Client: A methionine sits amid the hydrophobic helical surface that my 82-residue minibinder is meant to cover. The target is ribonuclease VapC from a Flavobacteriales bacterium.

Target sequence: MSGESLVLDTNVALFLLRGDRSAADAIAGQRVVISFITYMELLSKPGMSRAETKAVTAFVNEWPMIELDARIMEEAIRLRKTYRLKIPDAIVAATALTQQIPLLTADGDFERIKDEVAVLMYEV

Starting binder: QSPIDLFKKKLRKLQKFLKKKGIDVDFLDPNFDYDAELKKMAIGKDEDGEYIFKDEKAAFALELIKIIPSLLQDLEELAKQQ

A model of the two together, with the target as the first chain:
């Protein structure tokens, strides 16, 4: 498969949707995927107008979304306990782990999982 | 398929899983006490005060159902305004 893939957390995905150049540079030439929980969080972000919701929906539907299956749930449960992650973060981490794809994030909490998941820190 | 339908489908699957384990959750029931049910499922606490569960998958599923419905409610309100 040509090109590398990246899993985005919700905050990096939001930076991209807002046109942040640093986020665009970080993913340049790479395929982006999102977890099921990121998909949900983006579409239910508080304070979004109807027009914003429609635009976000159209934009994120162009990204492959990895469904929350039994394998991802099992890994999320383990990662949550091992590294004391919040449930949404555990699902993001488990998605990256099961897909064998690096996670691009600005959240320092993900430093805790570097032994198991390739974590690329996005500078704010 | 709409994001709302996808979320509802996932919630129904988790609900069905829990019902088979004797946990009669309805994600549309605003009176269901998730915290009380989680406390009932706990077999103890670890050194950090976090619950230990005999059935970690069931506990995780219930916590996920607790989180998802609030997100779903916001999406349903927006969809009705279109």
């Amino acid at each position: 498969m040509s090109g590398e893939s990246l899993v985005l957390d919700t905050n990096v995905a939001l930076f991209l949707l807002r046109g942040d150049r640093s986020a665009a540079d970080a993913i340049a030439g790479q395929r982006v995927v999102i977890s099921f929980i990121t998909y949900m969080e983006l579409l239910s972000k508080p304070g979004m107008s109807r027009a914003e919701t429609k635009a976000v929906t159209a934009f994120v539907n162009e990204w492959p979304m990895i469904e929350l299956d039994a394998r991802i749930m099992e890994e999320a449960i383990r990662l949550r306990k091992t590294y004391r992650l919040k449930i949404p973060d555990a699902i993001v981490a488990a998605t990256a782990l099961t897909q064998q794809i690096p996670l691009l994030t600005a959240d320092g909490d993900f430093e805790r999982i570097k032994d198991e998941v390739a974590v690329l820190m996005y500078e704010v | 398929q709409s994001p709302i339908d996808l979320f509802k489908k996932k919630l129904r699957k988790l609900q069905k899983f829990l019902k088979k384990k004797g946990i009669d959750v309805d994600f549309l029931d605003p009176n269901f006490d998730y915290d009380a049910e989680l406390k009932k499922m706990a077999i103890g606490k670890d050194e950090d005060g976090e619950y230990i569960f005999k059935d970690e998958k069931a506990a995780f599923a219930l916590e996920l159902i607790k989180i998802i419905p609030s997100l779903l409610q916001d999406l349903e309100e927006l969809a009705k305004q279109q």

Consultant: That is the target's Met40. Binder helices 1 and 3 lie across it, and the binder's Phe60 sits in a neighbouring hydrophobic pocket. All structures and binding effects here are computed, with none measured in a laboratory. Each step is compared with the baseline, the best design so far.

Client: True or false: the F7V, L75I variant binds less tightly than the start.

Consultant: False; it is predicted to bind more tightly and becomes the baseline. In helix 1, Val7 keeps the target's Phe36 and Met40 but gives up Tyr39. In helix 3, Ile75 adds Met40 to the target contacts leucine had, Leu43 and Ser44. Compact branched side chains may fit better, though neither mutation can claim the credit alone.

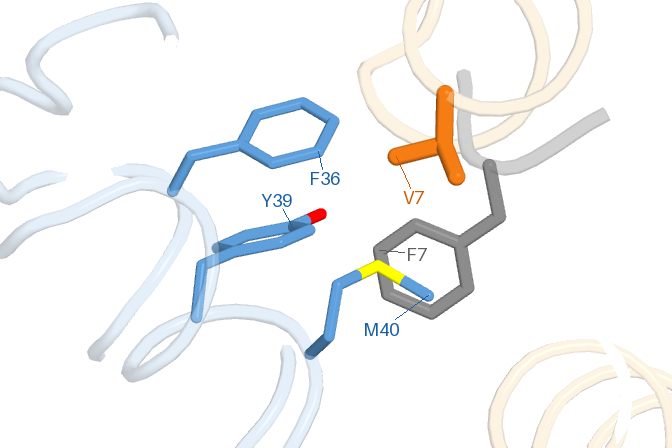
F7V beside the target's Phe36, Tyr39 and Met40, with the old side chain gray, the new one orange and target residues blue. In every panel, a dashed line is a polar contact in that particular model; the text follows the consensus of the predictions, so the two can differ.

Client: Claim: V7A and the baseline bind about equally. True or false?

Consultant: True in the prediction, so Val7 stays. Alanine loses the target's Phe36 but still reaches Met40, suggesting that position 7 needs little bulk.

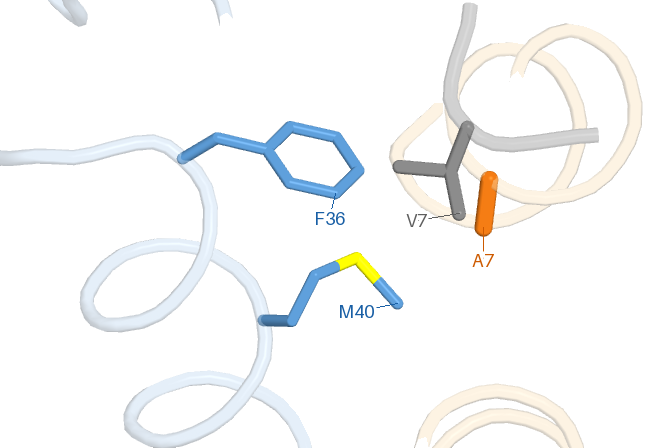
V7A with the target's Phe36 and Met40.

Client: Can K10G with L71F be regarded as beneficial?

Consultant: No, the pair is predicted to be detrimental. Glycine removes Lys10's hydrogen bond to the target's Leu68 backbone and may loosen helix 1. Phe71 keeps the target's Met40 and Ser44 and adds Glu41. Either mutation could be responsible.

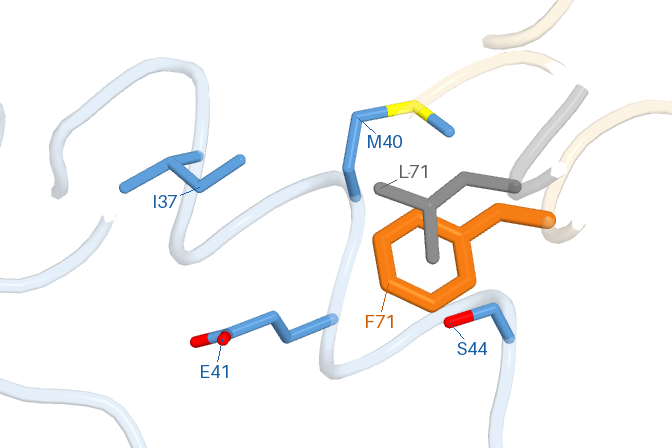
L71F with the target's Ile37, Met40, Glu41 and Ser44.

Client: Does I4V with K10R bring about stronger binding?

Consultant: No; modelled binding roughly matches the baseline, which stays. Position 4 has no lasting target contact either way. Arg10 trades the backbone hydrogen bond for a salt bridge to the target's Glu67 and packing against Phe36 and Met40. The binder shifts, apparently into an equally good arrangement.

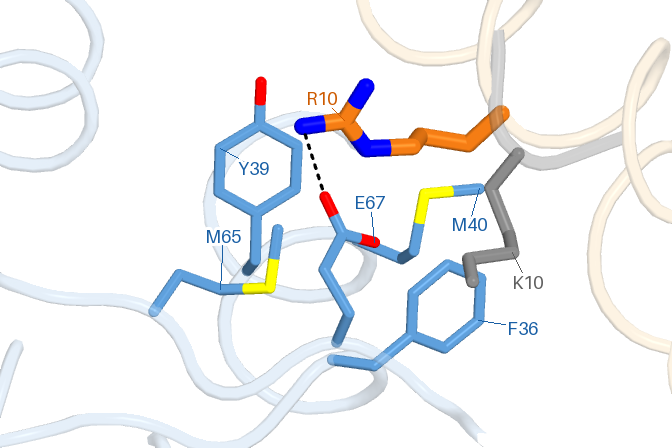
K10R with the target's Phe36, Tyr39, Met40, Met65 and Glu67, the old binder superimposed on the new pose.

Client: Is L64M predicted to bind more strongly?

Consultant: No, more weakly. Leu64, in helix 3, only grazes the target's Leu68, Ile87 and Ile91. Methionine packs against Leu68 and Ile91, but the binder's Ile67 loses the target's Pro88. The longer chain may disturb its neighbours.

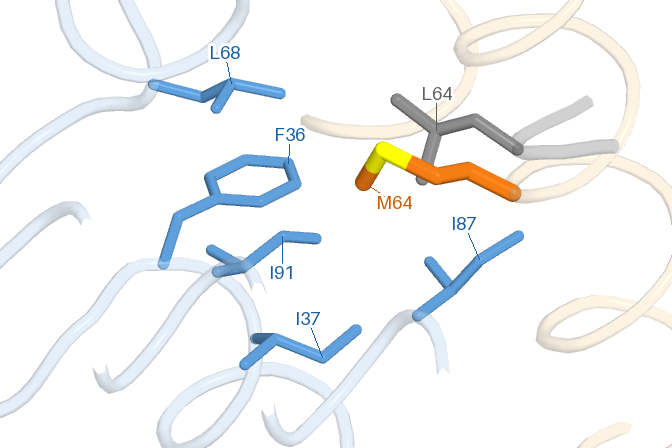
L64M with the target's Phe36, Ile37, Leu68, Ile87 and Ile91.

Client: Does the F60N, I75Y variant bind more tightly?

Consultant: No, far less tightly by prediction, with no reliable placement on the target. Phe60 normally nestles among the target's Met73, Ala76, Ile77, Arg80, Ile87 and Ile91. Small, polar asparagine would fill that greasy pocket poorly, while Tyr75 could crowd the target's Met40, Leu43 and Ser44. Their effects cannot be separated.

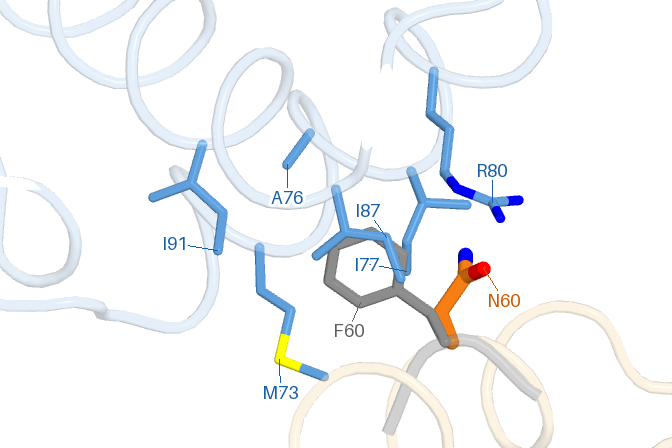
F60N overlaid on the earlier pose, with the target's Met73, Ala76, Ile77, Arg80, Ile87 and Ile91.

Client: True or false: E63Y with L64Y binds less tightly than the baseline.

Consultant: True; predicted binding is far weaker, and the pose is uncertain. Tyrosine cannot replace Glu63's salt bridge to the target's Arg80, and Tyr64 would push a large polar ring toward hydrophobic residues. Either or both may matter.

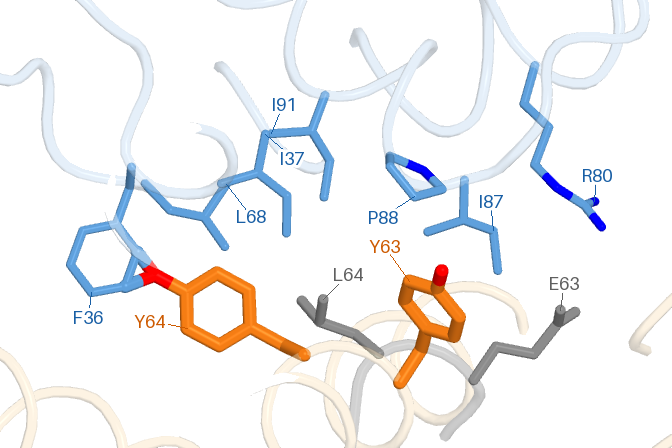
E63Y and L64Y with the target's Phe36, Ile37, Leu68, Arg80, Ile87, Pro88 and Ile91.

Client: Claim: V7I with F60Y binds about as well as the baseline. True or false?

Consultant: False; it is expected to bind far worse, with no trustworthy pose. Position 7, by the target's Phe36 and Met40, has already accommodated phenylalanine and alanine. Suspicion therefore falls on burying a hydroxyl in Phe60's pocket, although F60Y is not tested alone.

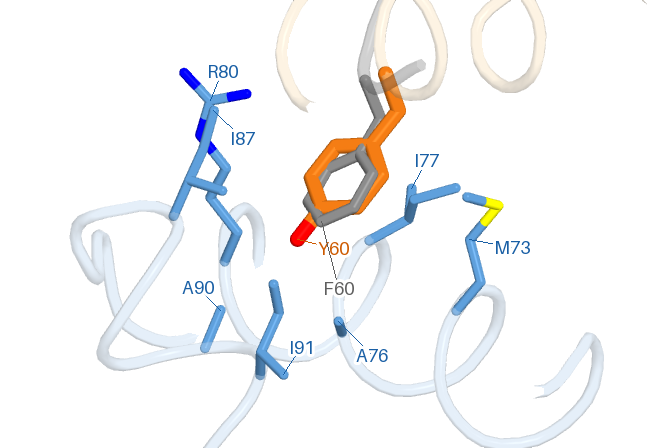
F60Y with the target's Met73, Ala76, Ile77, Arg80, Ile87, Ala90 and Ile91.

Client: Can L64I be considered beneficial?

Consultant: No, it is computed to be detrimental. Isoleucine packs against the target's Ile91, which leucine only brushes, but the binder's Asp74 loses the target's Ser44. Branching next to the backbone may seat helix 3 less well.

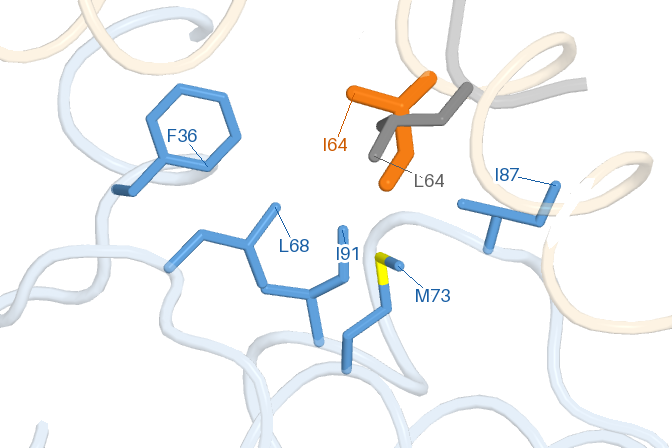
L64I with the target's Phe36, Leu68, Met73, Ile87 and Ile91.

Client: Does L6F strengthen binding?

Consultant: No, predicted binding weakens. Leu6, in helix 1, hardly reaches the target's Glu67, whereas phenylalanine meets Phe36, Tyr39, Met65 and Glu67. These added contacts do not explain the decline.

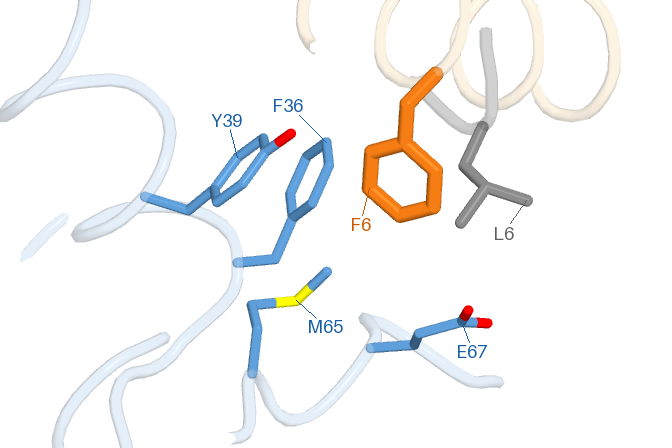
L6F with the target's Phe36, Tyr39, Met65 and Glu67.

Client: Is I4F with E56L predicted to bind more strongly?

Consultant: No, it appears comparable, so neither is kept. Position 4 still makes no steady contact. In helix 3, Glu56 lies against the target's Lys81, while leucine meets the hydrophobic Ile77 instead. The pose moves, and the gains and losses may cancel.

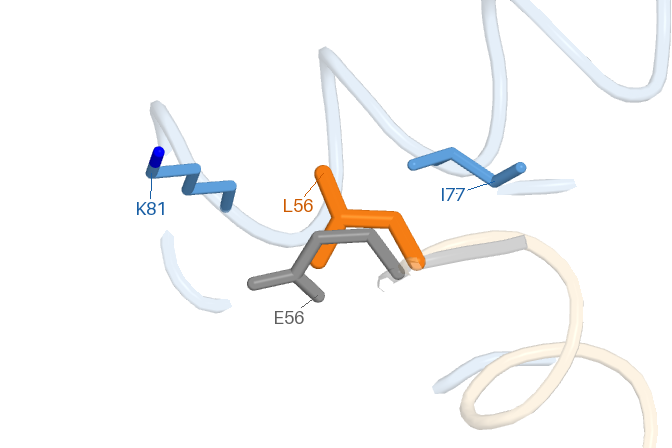
E56L with the target's Ile77 and Lys81.

Client: Does the D74S, L78A variant bind more tightly?

Consultant: No, about as tightly in the model, and the baseline stands. Ser74 touches the target's Ser44 just as aspartate does. Leu78 only skims the target's Leu43 and Thr53, and alanine still skims Leu43. In this pose, neither original side chain seems essential.

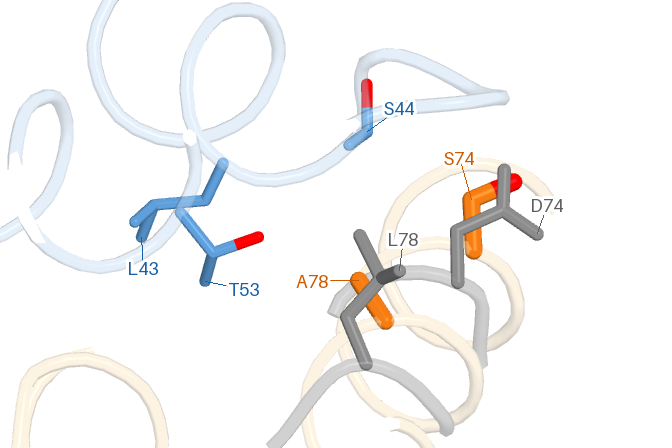
D74S and L78A with the target's Leu43, Ser44 and Thr53.

Client: True or false: L64F binds less tightly than the baseline.

Consultant: True, according to the prediction. The ring packs against the target's Phe36, Leu68 and Ile91, going beyond leucine's light touch. Since methionine and isoleucine also fare worse, shape probably matters more here than added contact.

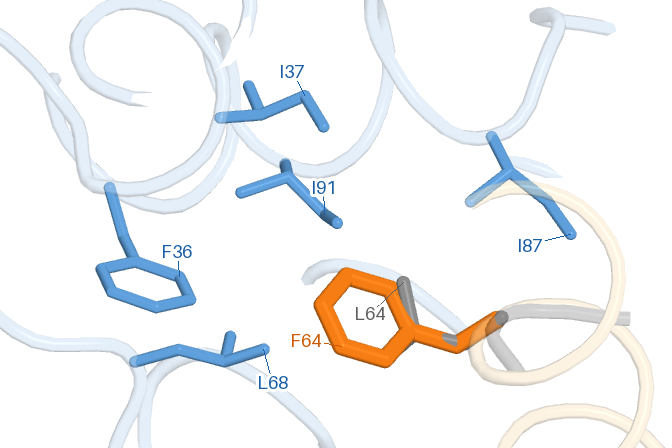
L64F with the target's Phe36, Ile37, Leu68, Ile87 and Ile91.

Client: Claim: Q82Y and the baseline bind about equally. True or false?

Consultant: False; the variant is predicted to bind worse. The terminal Gln82 lightly touches the target's Arg50, Thr53 and Lys54, and tyrosine only Arg50. Flexible glutamine may suit this polar edge better, though such faint contacts are thin evidence.

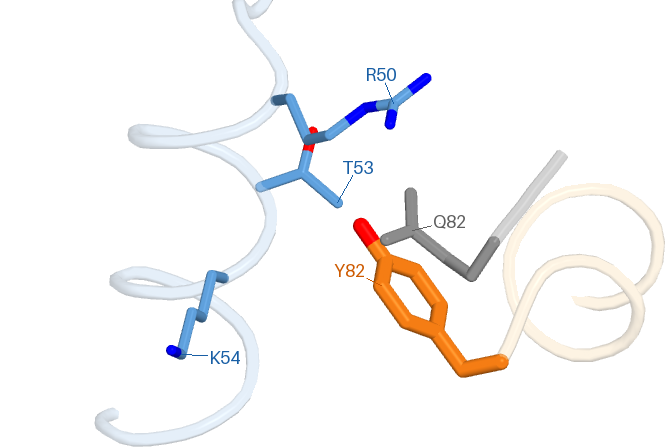
Q82Y with the target's Arg50, Thr53 and Lys54.

Client: Can Y51N with I68V be regarded as beneficial?

Consultant: No, the model finds it detrimental. Position 51, on a binder strand, has no steady target contact with either residue. Ile68 grazes the target's Ile37, and valine grazes Met40 instead. The binder's Leu72 and Ile75 both lose Met40, so either mutation may act indirectly through the binder's own packing.

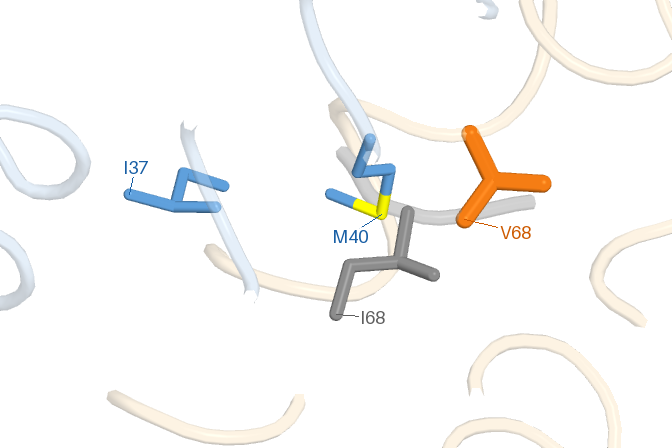
I68V with the target's Ile37 and Met40.

Client: Does L14F with L71I bring about stronger binding?

Consultant: No, binding is expected to weaken. Phe14, in helix 1, keeps the target's Met73 and adds Leu68, while Ile71 keeps Met40 but loses Ser44. That loss may count, but the pairing leaves the cause open.

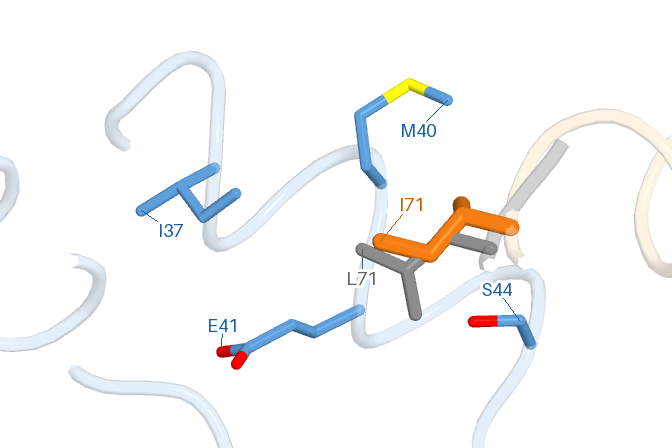
L71I with the target's Ile37, Met40, Glu41 and Ser44.

Client: Is I75V predicted to bind more strongly?

Consultant: Yes, it appears to, and it becomes the baseline. Valine keeps only the target's Ser44, releasing Met40 and Leu43. The binder shifts: its Pro3, Leu6 and Val7 now meet the target's Leu43, and Lys10 gives up its backbone hydrogen bond. A smaller side chain may let the helices settle better, although I4V with K10R makes similar Leu43 contacts without a gain.

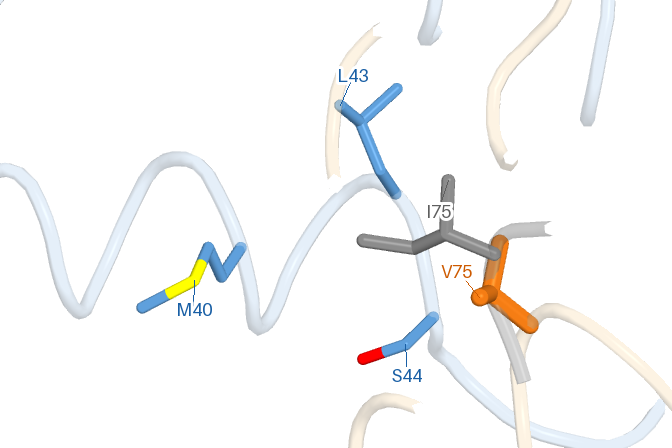
I75V with the target's Met40, Leu43 and Ser44.

Client: Does L71Q bind more tightly than this baseline?

Consultant: No, it is predicted to bind far less tightly. Leu71 now rests on the target's Glu41 and Ser44, whereas glutamine meets Ser44 and Pro46. The pose changes, and the binder's Leu6 and Val7 lose the target's Leu43. A hydrophobic side chain here probably helps hold both helices in place.

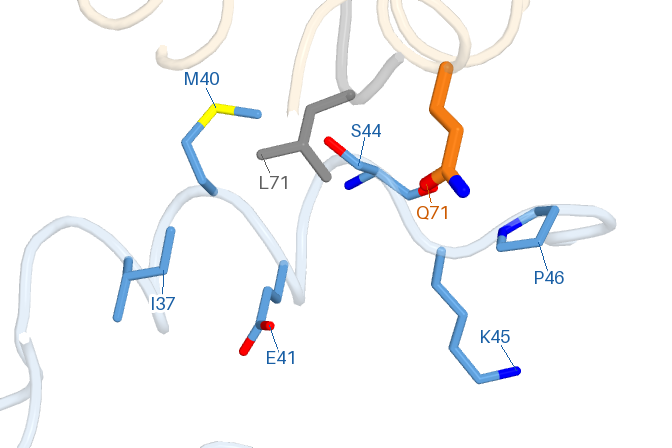
L71Q with the target's Ile37, Met40, Glu41, Ser44, Lys45 and Pro46.

Client: Which design is best overall?

Consultant: The I75V baseline, which differs from the start by F7V and L75V. Its predicted binding is far better, and its modelled interface is confident.

Final binder: QSPIDLVKKKLRKLQKFLKKKGIDVDFLDPNFDYDAELKKMAIGKDEDGEYIFKDEKAAFALELIKIIPSLLQDVEELAKQQ

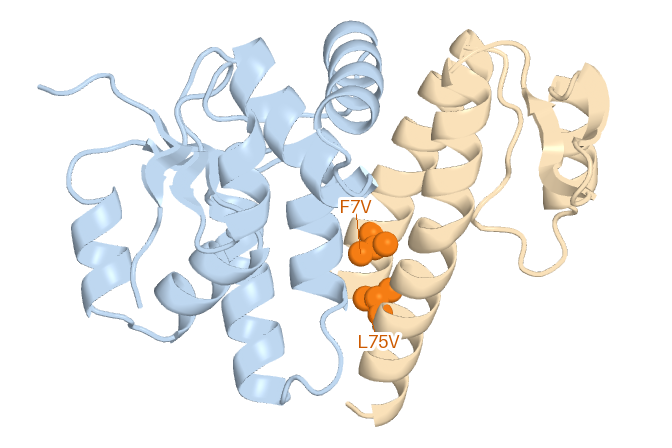
The final complex, with the target pale blue, the binder pale orange and side chains that differ from the start as orange spheres.

Client: What does this target want from a binder?

Consultant: The predictions favor a hydrophobic centre with polar edges. At the centre, the binder's Phe60 meets the target's Leu68, Met73, Ile77, Ile87 and Ile91, with leucine preferred at binder positions 64 and 71. Small side chains suit positions 7 and 75, near the target's Leu43 and Ser44. The binder's Leu11, Leu14 and Phe17 cover the target's Met40, Phe36 and Met73, respectively.

At the edges, the binder's Glu63 pairs with the target's Arg80, and its Lys10 and Lys13 with Glu67. Its Gln82 hydrogen-bonds to the target's Thr53 and the backbone of the preceding loop. Positions 4, 56, 74 and 78 look tolerant, at least before the I75V shift.

The predictions argue against glutamine at 71, aromatic rings at 6, 64 and 82 and, less certainly, polar groups at 60. Above all, they favor a good fit over extra bulk added for more contact.